The target was a beta-lactamase from leotiomyceta.

Target sequence: MKSLLSTVVTSLLFWANPATACTGFAGLHDHFLPINGTLAVENQIPLNAAGYGVSDFGHGAYMITDGAYQTFVLVSTAGVVVVDAPPTTGHKLQWAIGNLTATPVRWFIYSHSHSDHAGGAYLFANQSHPKVTTISHENTASQLATARDPHRPVPKVTFKDKYTLVAGNQTLELFFPGIGHDLGNIIIYAPKQKVLMMVDQIYAGWVPFWNLAASIYVPGWIEAHDQLLGYDFDVYLGGHMGGPANRTAVKVQREYVHDLYDNCADALIKSGSPENPTVDIAAISKTVLTNNPYNIWAQFAVYLDAVADLCYNKTSDKWLGKLAAQDIFGFSHARTMVSSLRLDYDVLGPNDVQP

Starting binder sequence: MTRDEAFEELIAYQEEAAKRVADNPISEDYVFQLIEAAQQKDTKRIDQVALQFMKYLKRNKPTDTEIEALSQIRKLFRKVQDMD

Predicted structure:
């Protein structure tokens, strides 16, 4: 009986730390690191019986959330400004605004083109709402014109670099910092309220979503961290999960991204030395091509994943359990950073070029 | 620690690193460029030279000494950046 209890206790302890930190398939695993007591959980706000939550920043600025997505609302003497309309929030967004003010919506702003943030835009910005002025970056407008999605109508007003909206007693500053997360993702700043919004940039208390926020241009996405910190803000809105964030959340994610960059750079440099056989492409190629004749993509894929694994493990020494989801998305971040270092930053050796 | 103290720590290590990599004049020259950029507090130039040194090392079979030198220089430089 005592030996059976010892075996069961040992088995339970090993289940608490599975090797899934090394896999690319979170859906093949049903245990993850606990996040209770982290900022990821502590930053949640309660939803009311109608299924939404509201944060009041004073001076007519609000955030509305469905627990998964965020909308910024600015109430002015000339009408309400709405930034994004997640389809998961849907009609709850109209209920929440109606509870805050009797003033009609007059402006709708797209943060960017992605449908999870903008798929409810039609609730404010279709032919039934001819008095609503719709605004986006010109690249977002081009993406929406190509998409032809009736739920995301093409905006009436576009801008290239910046746009200042003066809505009665309110000011909202729109700025395009360059390509990063998406072709037209913008910084949205309410200077009176000191509220700064950049959707899909900072995930307060979490590591970013997979592949560095699914970004299409990693160097621009990295640079945006410093661009945000150049603003005078108290409140940050990322468009996802939880309540409002702050400057500290931006600084913490910048530190994570810097560490990831440095660890992946170190892993790439080590892979250029035969003294590091676990990441040496020549050593890896010998084994892989012996077992898989002619498969040059197999040996290159094993090499790239070995470099990413070294980067991921080093990054996890500091960040595992410190930011939520490092065990879920951290390997994807290492793969994405290795790819960007090679292809965007030109960190290539003679063995890194494959057909 | 102050920003000026962080720069002085970075420069002190860079001077030691230049001696450690001196068997390779190309690596030594990259470290001298990093010292000059840090003395000028030119953080953009530090980033540019560090990237050029990284590219050089990746292509030229780096020693563990050269790898460690750049790695530690970047860690110390992050202390300066994180104060911004």
């Amino acid at each position: 009986m005592k030996s059976l209890l010892s075996t069961v206790v040992t088995s339970l302890l090993f289940w608490a730390n599975p090797a899934t930190a090394c896999t690319g398939f979170a859906g093949l695993h049903d245990h993850f690191l606990p996040i209770n007591g982290t900022l990821a959980v502590e930053n949640q706000i309660p939803l009311n019986a109608a299924g939404y939550g509201v944060s009041d920043f004073g001076h007519g600025a609000y955030m509305i959330t469905d627990g998964a997505y965020q909308t910024f609302v600015l109430v002015s003497t000339a009408g309400v400004v709405v930034v994004d309309a997640p389809p998961t929030t849907g009609h709850k967004l109209q209920w929440a605004i109606g509870n805050l003010t009797a003033t009609p919506v007059r402006w709708f702003i797209y943060s960017h083109s992605h449908s999870d943030h903008a798929g409810g835009a039609y609730l404010f910005a279709n032919q039934s709402h001819p008095k609503v002025t719709t605004i986006s970056h010109e690249n977002t407008a081009s993406q929406l014109a190509t998409a032809r999605d009736p739920h995301r109508p093409v905006p009436k007003v576009t801008f290239k670099d910046k746009y200042t909206l003066v809505a009665g007693n309110q000011t909202l500053e729109l700025f395009f910092p360059g390509i990063g997360h998406d072709l037209g993702n913008i910084i949205i700043y309410a200077p009176k309220q000191k509220v700064l919004m950049m959707v899909d940039q900072i995930y307060a208390g979490w590591v970013p979503f997979w592949n560095l926020a699914a970004s299409i241009y990693v160097p621009g996405w990295i640079e945006a961290h410093d661009q945000l910190l150049g603003y005078d803000f108290d409140v940050y809105l990322g468009g996802h999960m939880g309540g409002p964030a702050n400057r500290t959340a931006v600084k913490v994610q910048r530190e994570y991204v810097h560490d990831l960059y440095d660890n992946c750079a170190d892993a790439l440099i080590k892979s250029g030395s035969p003294e590091n056989p676990t990441v040496d492409i020549a050593a890896i190629s010998k084994t892989v091509l012996t077992n898989n004749p002619y498969n040059i993509w197999a040996q290159f894929a094993v090499y790239l994943d070995a470099v990413a694994d070294l980067c991921y493990n080093k990054t996890s020494d500091k960040w595992l359990g410190k930011l939520a989801a490092q065990d879920i998305f951290g390997f994807s971040h290492a793969r994405t950073m290795v790819s960007s270092l090679r292809l965007d930053y030109d960190v290539l050796g003679p063995n890194d070029v494959q057909p | 620690m102050t920003r000026d103290e962080a720069f002085e720590e970075l420069i002190a290590y860079q001077e030691e690193a230049a001696k450690r990599v001196a068997d390779n004049p190309i690596s030594e020259d990259y470290v001298f460029q990093l010292i000059e950029a840090a003395q000028q507090k030119d953080t953009k130039r530090i980033d540019q030279v560090a990237l050029q040194f990284m590219k050089y090392l990746k292509r030229n079979k780096p020693t563990d000494t050269e790898i460690e030198a750049l790695s530690q220089i970047r860690k110390l430089f992050r202390k300066v950046q994180d104060m911004d």

All structures and binding effects described here were computed, not observed in experiments.

## Design 1: K55R+L57E

With K55R+L57E, the binder was predicted to greatly underperform the current lead, the starting design. In binder helix 3, K55 had packed against target D346 and V347 and formed a salt bridge with D346, while L57 grazed target I269. No reliable pose emerged, and neither change could be singled out as the cause.

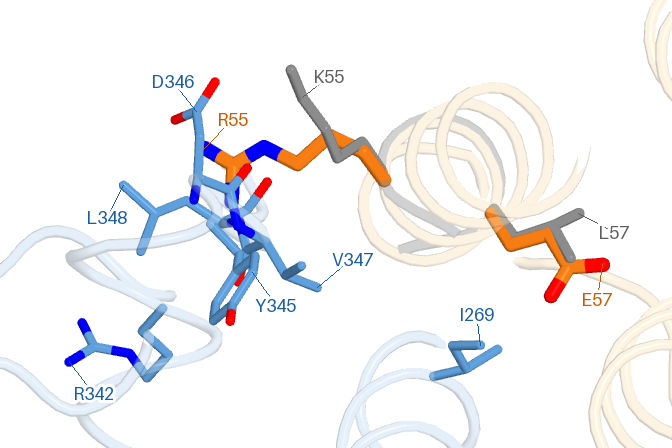
K55R+L57E laid onto the lead's pose near target I269, D346 and V347, with old side chains gray, new ones orange and target residues blue. Only one of the repeated predictions is pictured each time, with dashes for its possible hydrogen bonds; only those that persist from model to model count as bonds in the text.

## Design 2: L57G

The predicted verdict on L57G was much worse binding. No dependable complex was found, which the faint contact of L57 with target I269 hardly explained. Leucine may have supported the binder's own packing, and glycine also tends to destabilize helices.

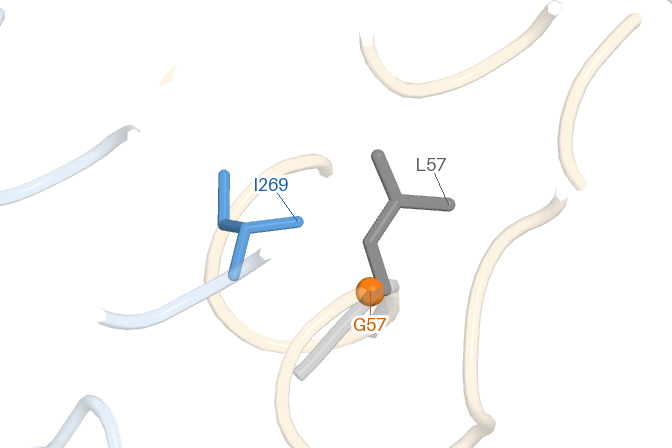
L57G laid onto the lead's pose beside target I269.

## Design 3: K55T+K58Q

K55T+K58Q made the binder far less sticky toward the target in the model. K58, in helix 3, had packed against target L268 and V347 and paired with D352. The changes removed two positive charges facing target aspartates, possibly explaining why the pose became uncertain.

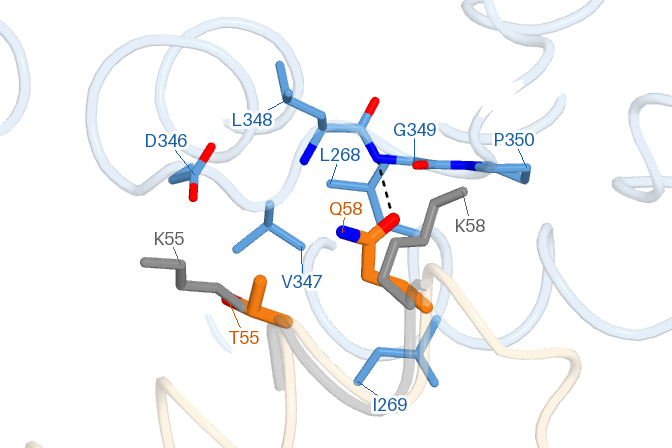
K55T+K58Q near target L268, D346 and V347.

## Design 4: R78S+D82E

With R78S+D82E applied, predicted binding was sharply reduced. In helix 4, R78 had rested on target H258 and formed a salt bridge with D262, while D82 lay near the like-charged target E255. No trustworthy pose remained. Serine probably could not replace arginine's reach or charge, and glutamate kept the negative charge at 82.

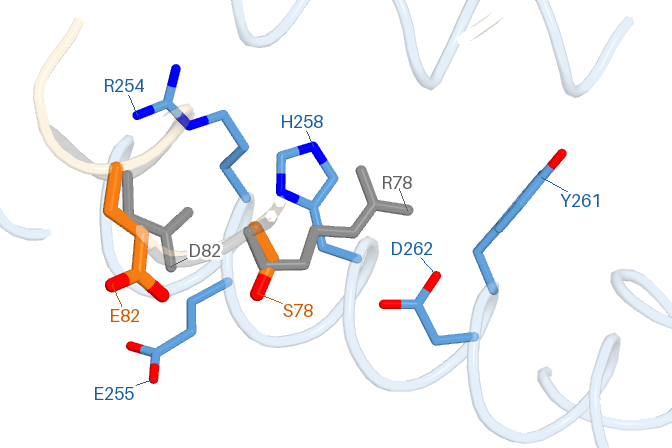
R78S+D82E laid onto the lead's pose near target E255, H258 and D262.

## Design 5: R74H+R78Q

The verdict on R74H+R78Q was a large drop in predicted binding. Like R78, the helix 4 residue R74 had formed a salt bridge with target D262, and it also packed against Y261 and D262. The complex could not be modelled with confidence, perhaps because two shorter, largely neutral side chains left D262 without its charged partners.

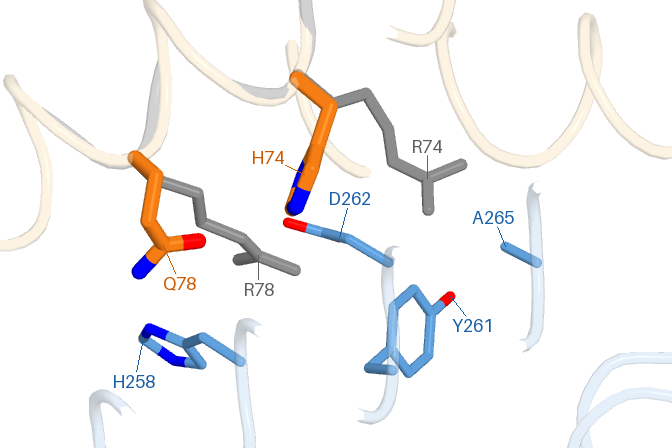
R74H+R78Q laid onto the lead's pose near target H258, Y261 and D262.

## Design 6: L57K

With L57K, the binder was predicted to fall far short of the current lead. Its placement was again uncertain. Glutamate, glycine and lysine had now all appeared at 57 in much weaker designs, suggesting a need for a hydrophobic side chain despite the marginal contact with target I269.

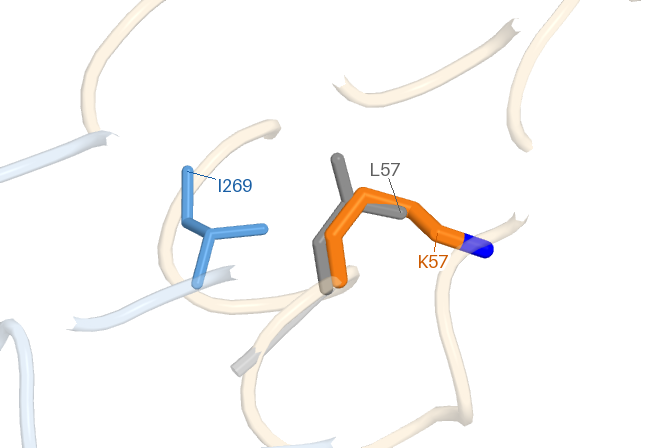
L57K beside target I269.

## Design 7: K55E

The computed verdict on K55E was much worse binding. No reliable pose was obtained. Reversing this one charge probably turned the salt bridge with target D346 into repulsion.

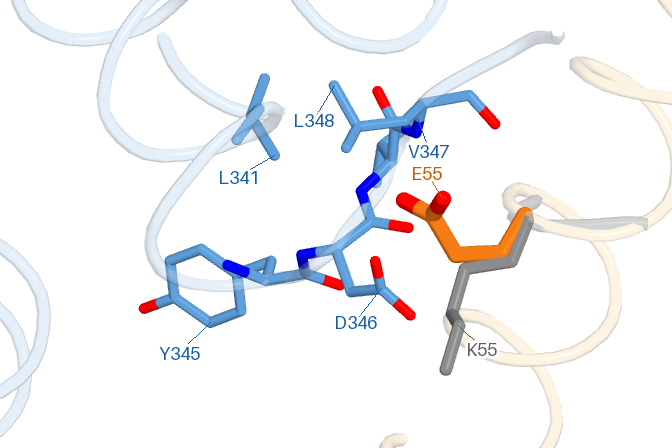
K55E laid onto the lead's pose near target D346 and V347.

## Design 8: L51F+R74N

L51F+R74N left the modelled binder far less sticky. L51, in helix 3, had packed against target Y345, and R74 had paired with target D262. Without a credible pose, added bulk at 51 and lost charge at 74 both remained possible causes.

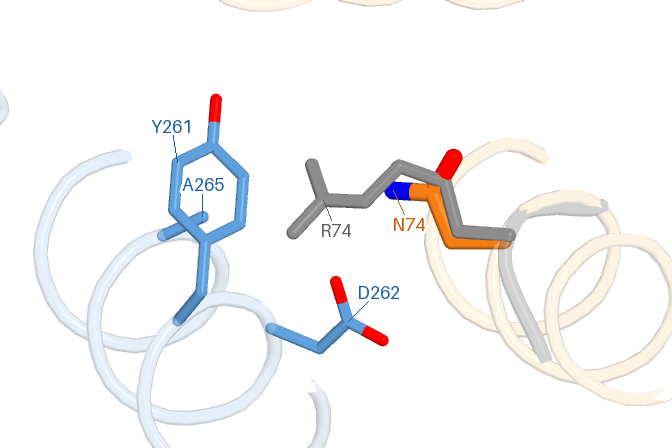
R74N laid onto the lead's pose near target Y261 and D262.

## Design 9: L51K+K58Q

With L51K+K58Q applied, binding was expected to be greatly reduced. K51 made no lasting target contact, forfeiting the packing on Y345. Q58 lost the D352 salt bridge but packed against target I269 and V347 and hydrogen-bonded to the backbone of L348 and G349. Binder K55 also lost its packing on V347, and binder R59 its salt bridge and backbone hydrogen bond with D346. The new bonds apparently did not offset these losses.

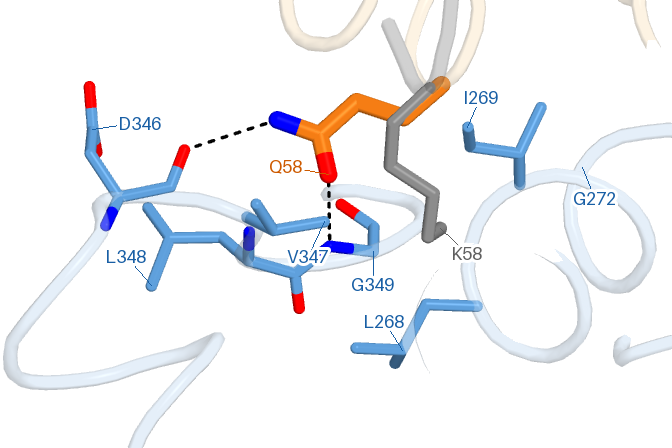
K58Q near target I269, V347, L348 and G349.

## Design 10: K58E+R59H

The verdict on K58E+R59H was far weaker predicted binding. R59, in helix 3, had formed a salt bridge with target D346 and hydrogen bonds to the backbone of D346 and L348, whereas H59 only brushed G349. E58 packed along target V347 to G349 and bonded to the G349 backbone, but gave up the D352 salt bridge. Binder D82 gained a hydrogen bond to target H258, while binder P62 lost its packing on I269. Making helix 3 more negative probably suited this acidic loop poorly.

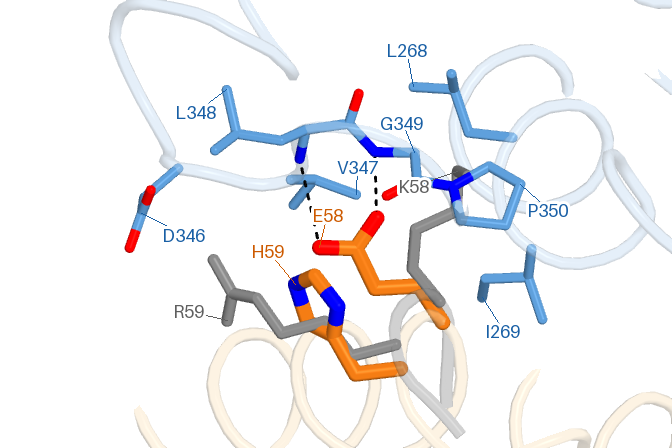
K58E+R59H near target D346, L348 and G349.

## Design 11: L51W+K61T

With L51W+K61T, the binder was predicted to perform far below the current lead. No dependable pose was found. Tryptophan may have fitted poorly where leucine met target Y345, though an effect from K61, a loop residue that had only skimmed target G272, could not be excluded.

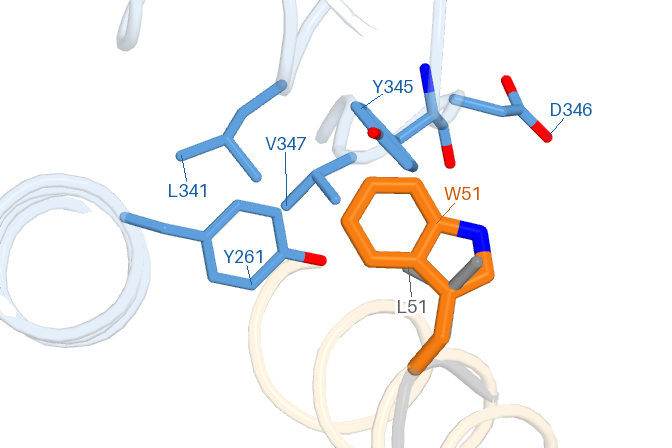
L51W laid onto the lead's pose near target Y345.

## Design 12: K58A

The predicted verdict on K58A was improved binding, and this design became the current lead. A58 packed against target I269, replacing the lysine's contacts with L268, V347 and D352. Binder R59 and Q81 lost backbone hydrogen bonds with target L348 and R254, respectively. These losses did not explain the gain, but a small, nonpolar, helix-favoring residue may have fitted beside I269 better than the longer lysine, glutamine or glutamate.

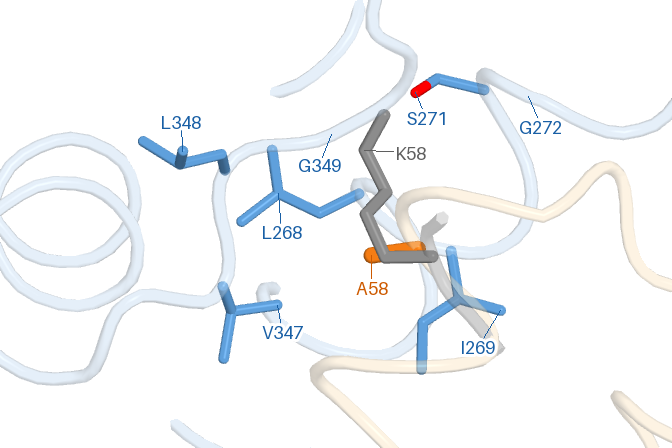
K58A near target L268, I269 and V347.

## Design 13: D64Q+D82Y

Added to K58A, D64Q+D82Y made the modelled binder stickier, and both changes were carried forward. In helix 4, D64 had pressed against the like-charged target E275, whereas neutral Q64 made a backbone hydrogen bond with it. D82 had no persistent contact in the lead, but Y82 packed against target R254, E255 and H258 and hydrogen-bonded to H258. Binder L57 gained packing on I269, while binder S71 lost its hydrogen bond to D266. Relieved repulsion and new aromatic packing could each have contributed.

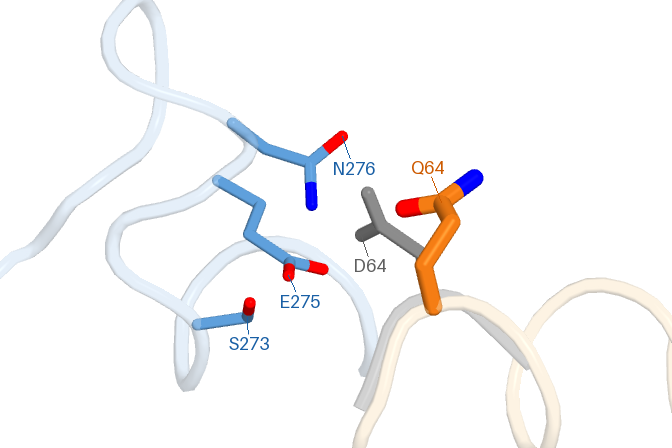
D64Q near target S273, E275 and N276.

## Design 14: R20L+K61R

With R20L+K61R applied, predicted binding was roughly maintained, and the lead was kept. Position 20, in helix 1, had no steady target contact before or after. R61 exchanged a glancing contact with target G272 for a salt bridge with D352, without evident net benefit.

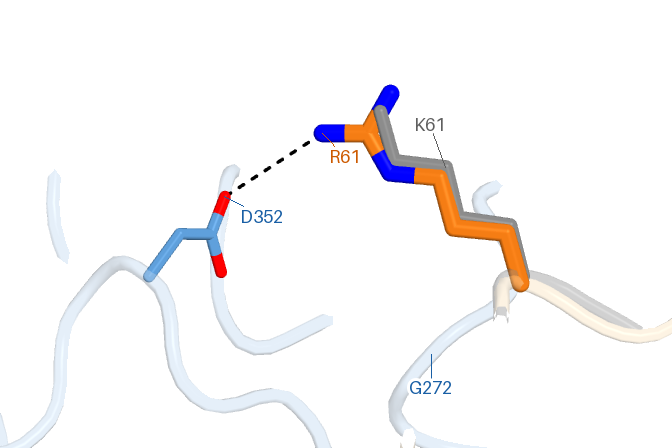
K61R near target G272 and D352.

## Design 15: D4E+A69V

The verdict on D4E+A69V was essentially unchanged predicted binding, and neither change was retained. Positions 4 (helix 1) and 69 (helix 4) made no lasting target contact in either design, consistent with the neutral result.

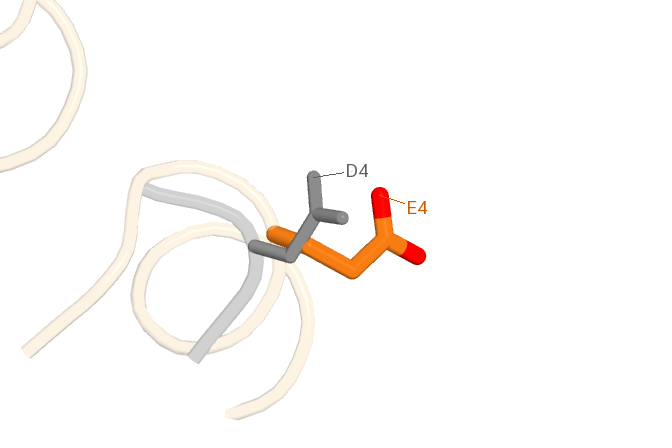
D4E, with no target residue close enough to be drawn.

## Design 16: L51I+K61R

With L51I+K61R, the binder was predicted to underperform the current lead. I51 only grazed target Y261 and Y345, where leucine had packed against Y345, and R61 hydrogen-bonded to the backbone of target G272. Because K61R had appeared in a neutral design, poorer packing by the beta-branched isoleucine was the likelier cause, although it was not tested alone.

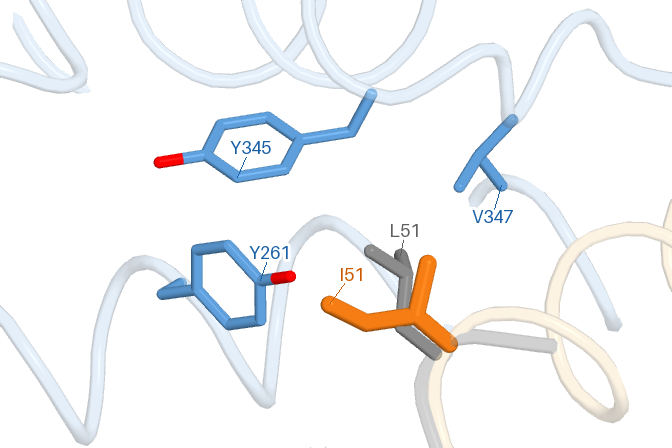
L51I near target Y261, Y345 and V347.

## Final design and target preferences

The best design was design 13, carrying K58A+D64Q+D82Y. It was predicted to bind far better than the starting design, with a confidently modelled interface.

Final binder sequence: MTRDEAFEELIAYQEEAAKRVADNPISEDYVFQLIEAAQQKDTKRIDQVALQFMKYLARNKPTQTEIEALSQIRKLFRKVQYMD

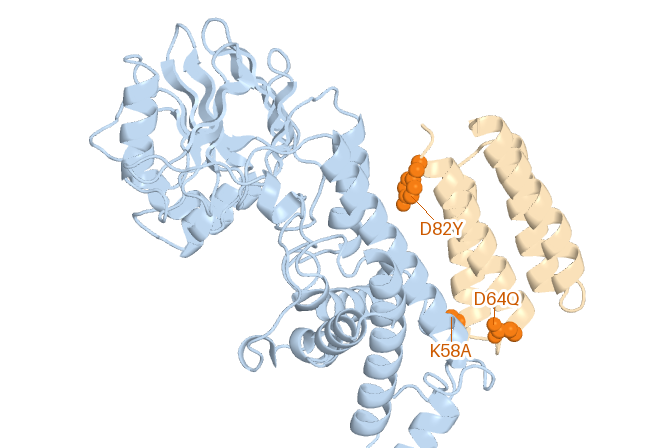
The final complex, with the target pale blue, the binder pale orange and side chains that differ from the start as orange spheres.

The predictions favored a nonpolar patch around target I269, formed by binder M54, L57, a small A58 and P62. M54 also covered target Y261 and A265, and binder I67 packed against K270, though M54, P62 and I67 were never varied. Leucine was preferred at 51 against target Y345, as every design with an aromatic, charged or beta-branched replacement fared worse.

Around this patch, the predictions favored positive side chains facing target aspartates: K55 at D346, and R74 and R78 at D262, although the arginines were only changed in pairs of substitutions. Binder R59 ended up packing against target N351. A neutral glutamine at 64 by target E275 and a tyrosine at 82 against target H258 were favored together.

The predictions argued against glycine or charge at 57, acidic residues facing the target's acidic patches, and shortening the arginines at D262. A salt bridge was no guarantee of benefit, since predicted binding improved when the one from binder 58 to target D352 was lost and held steady when binder 61 formed another.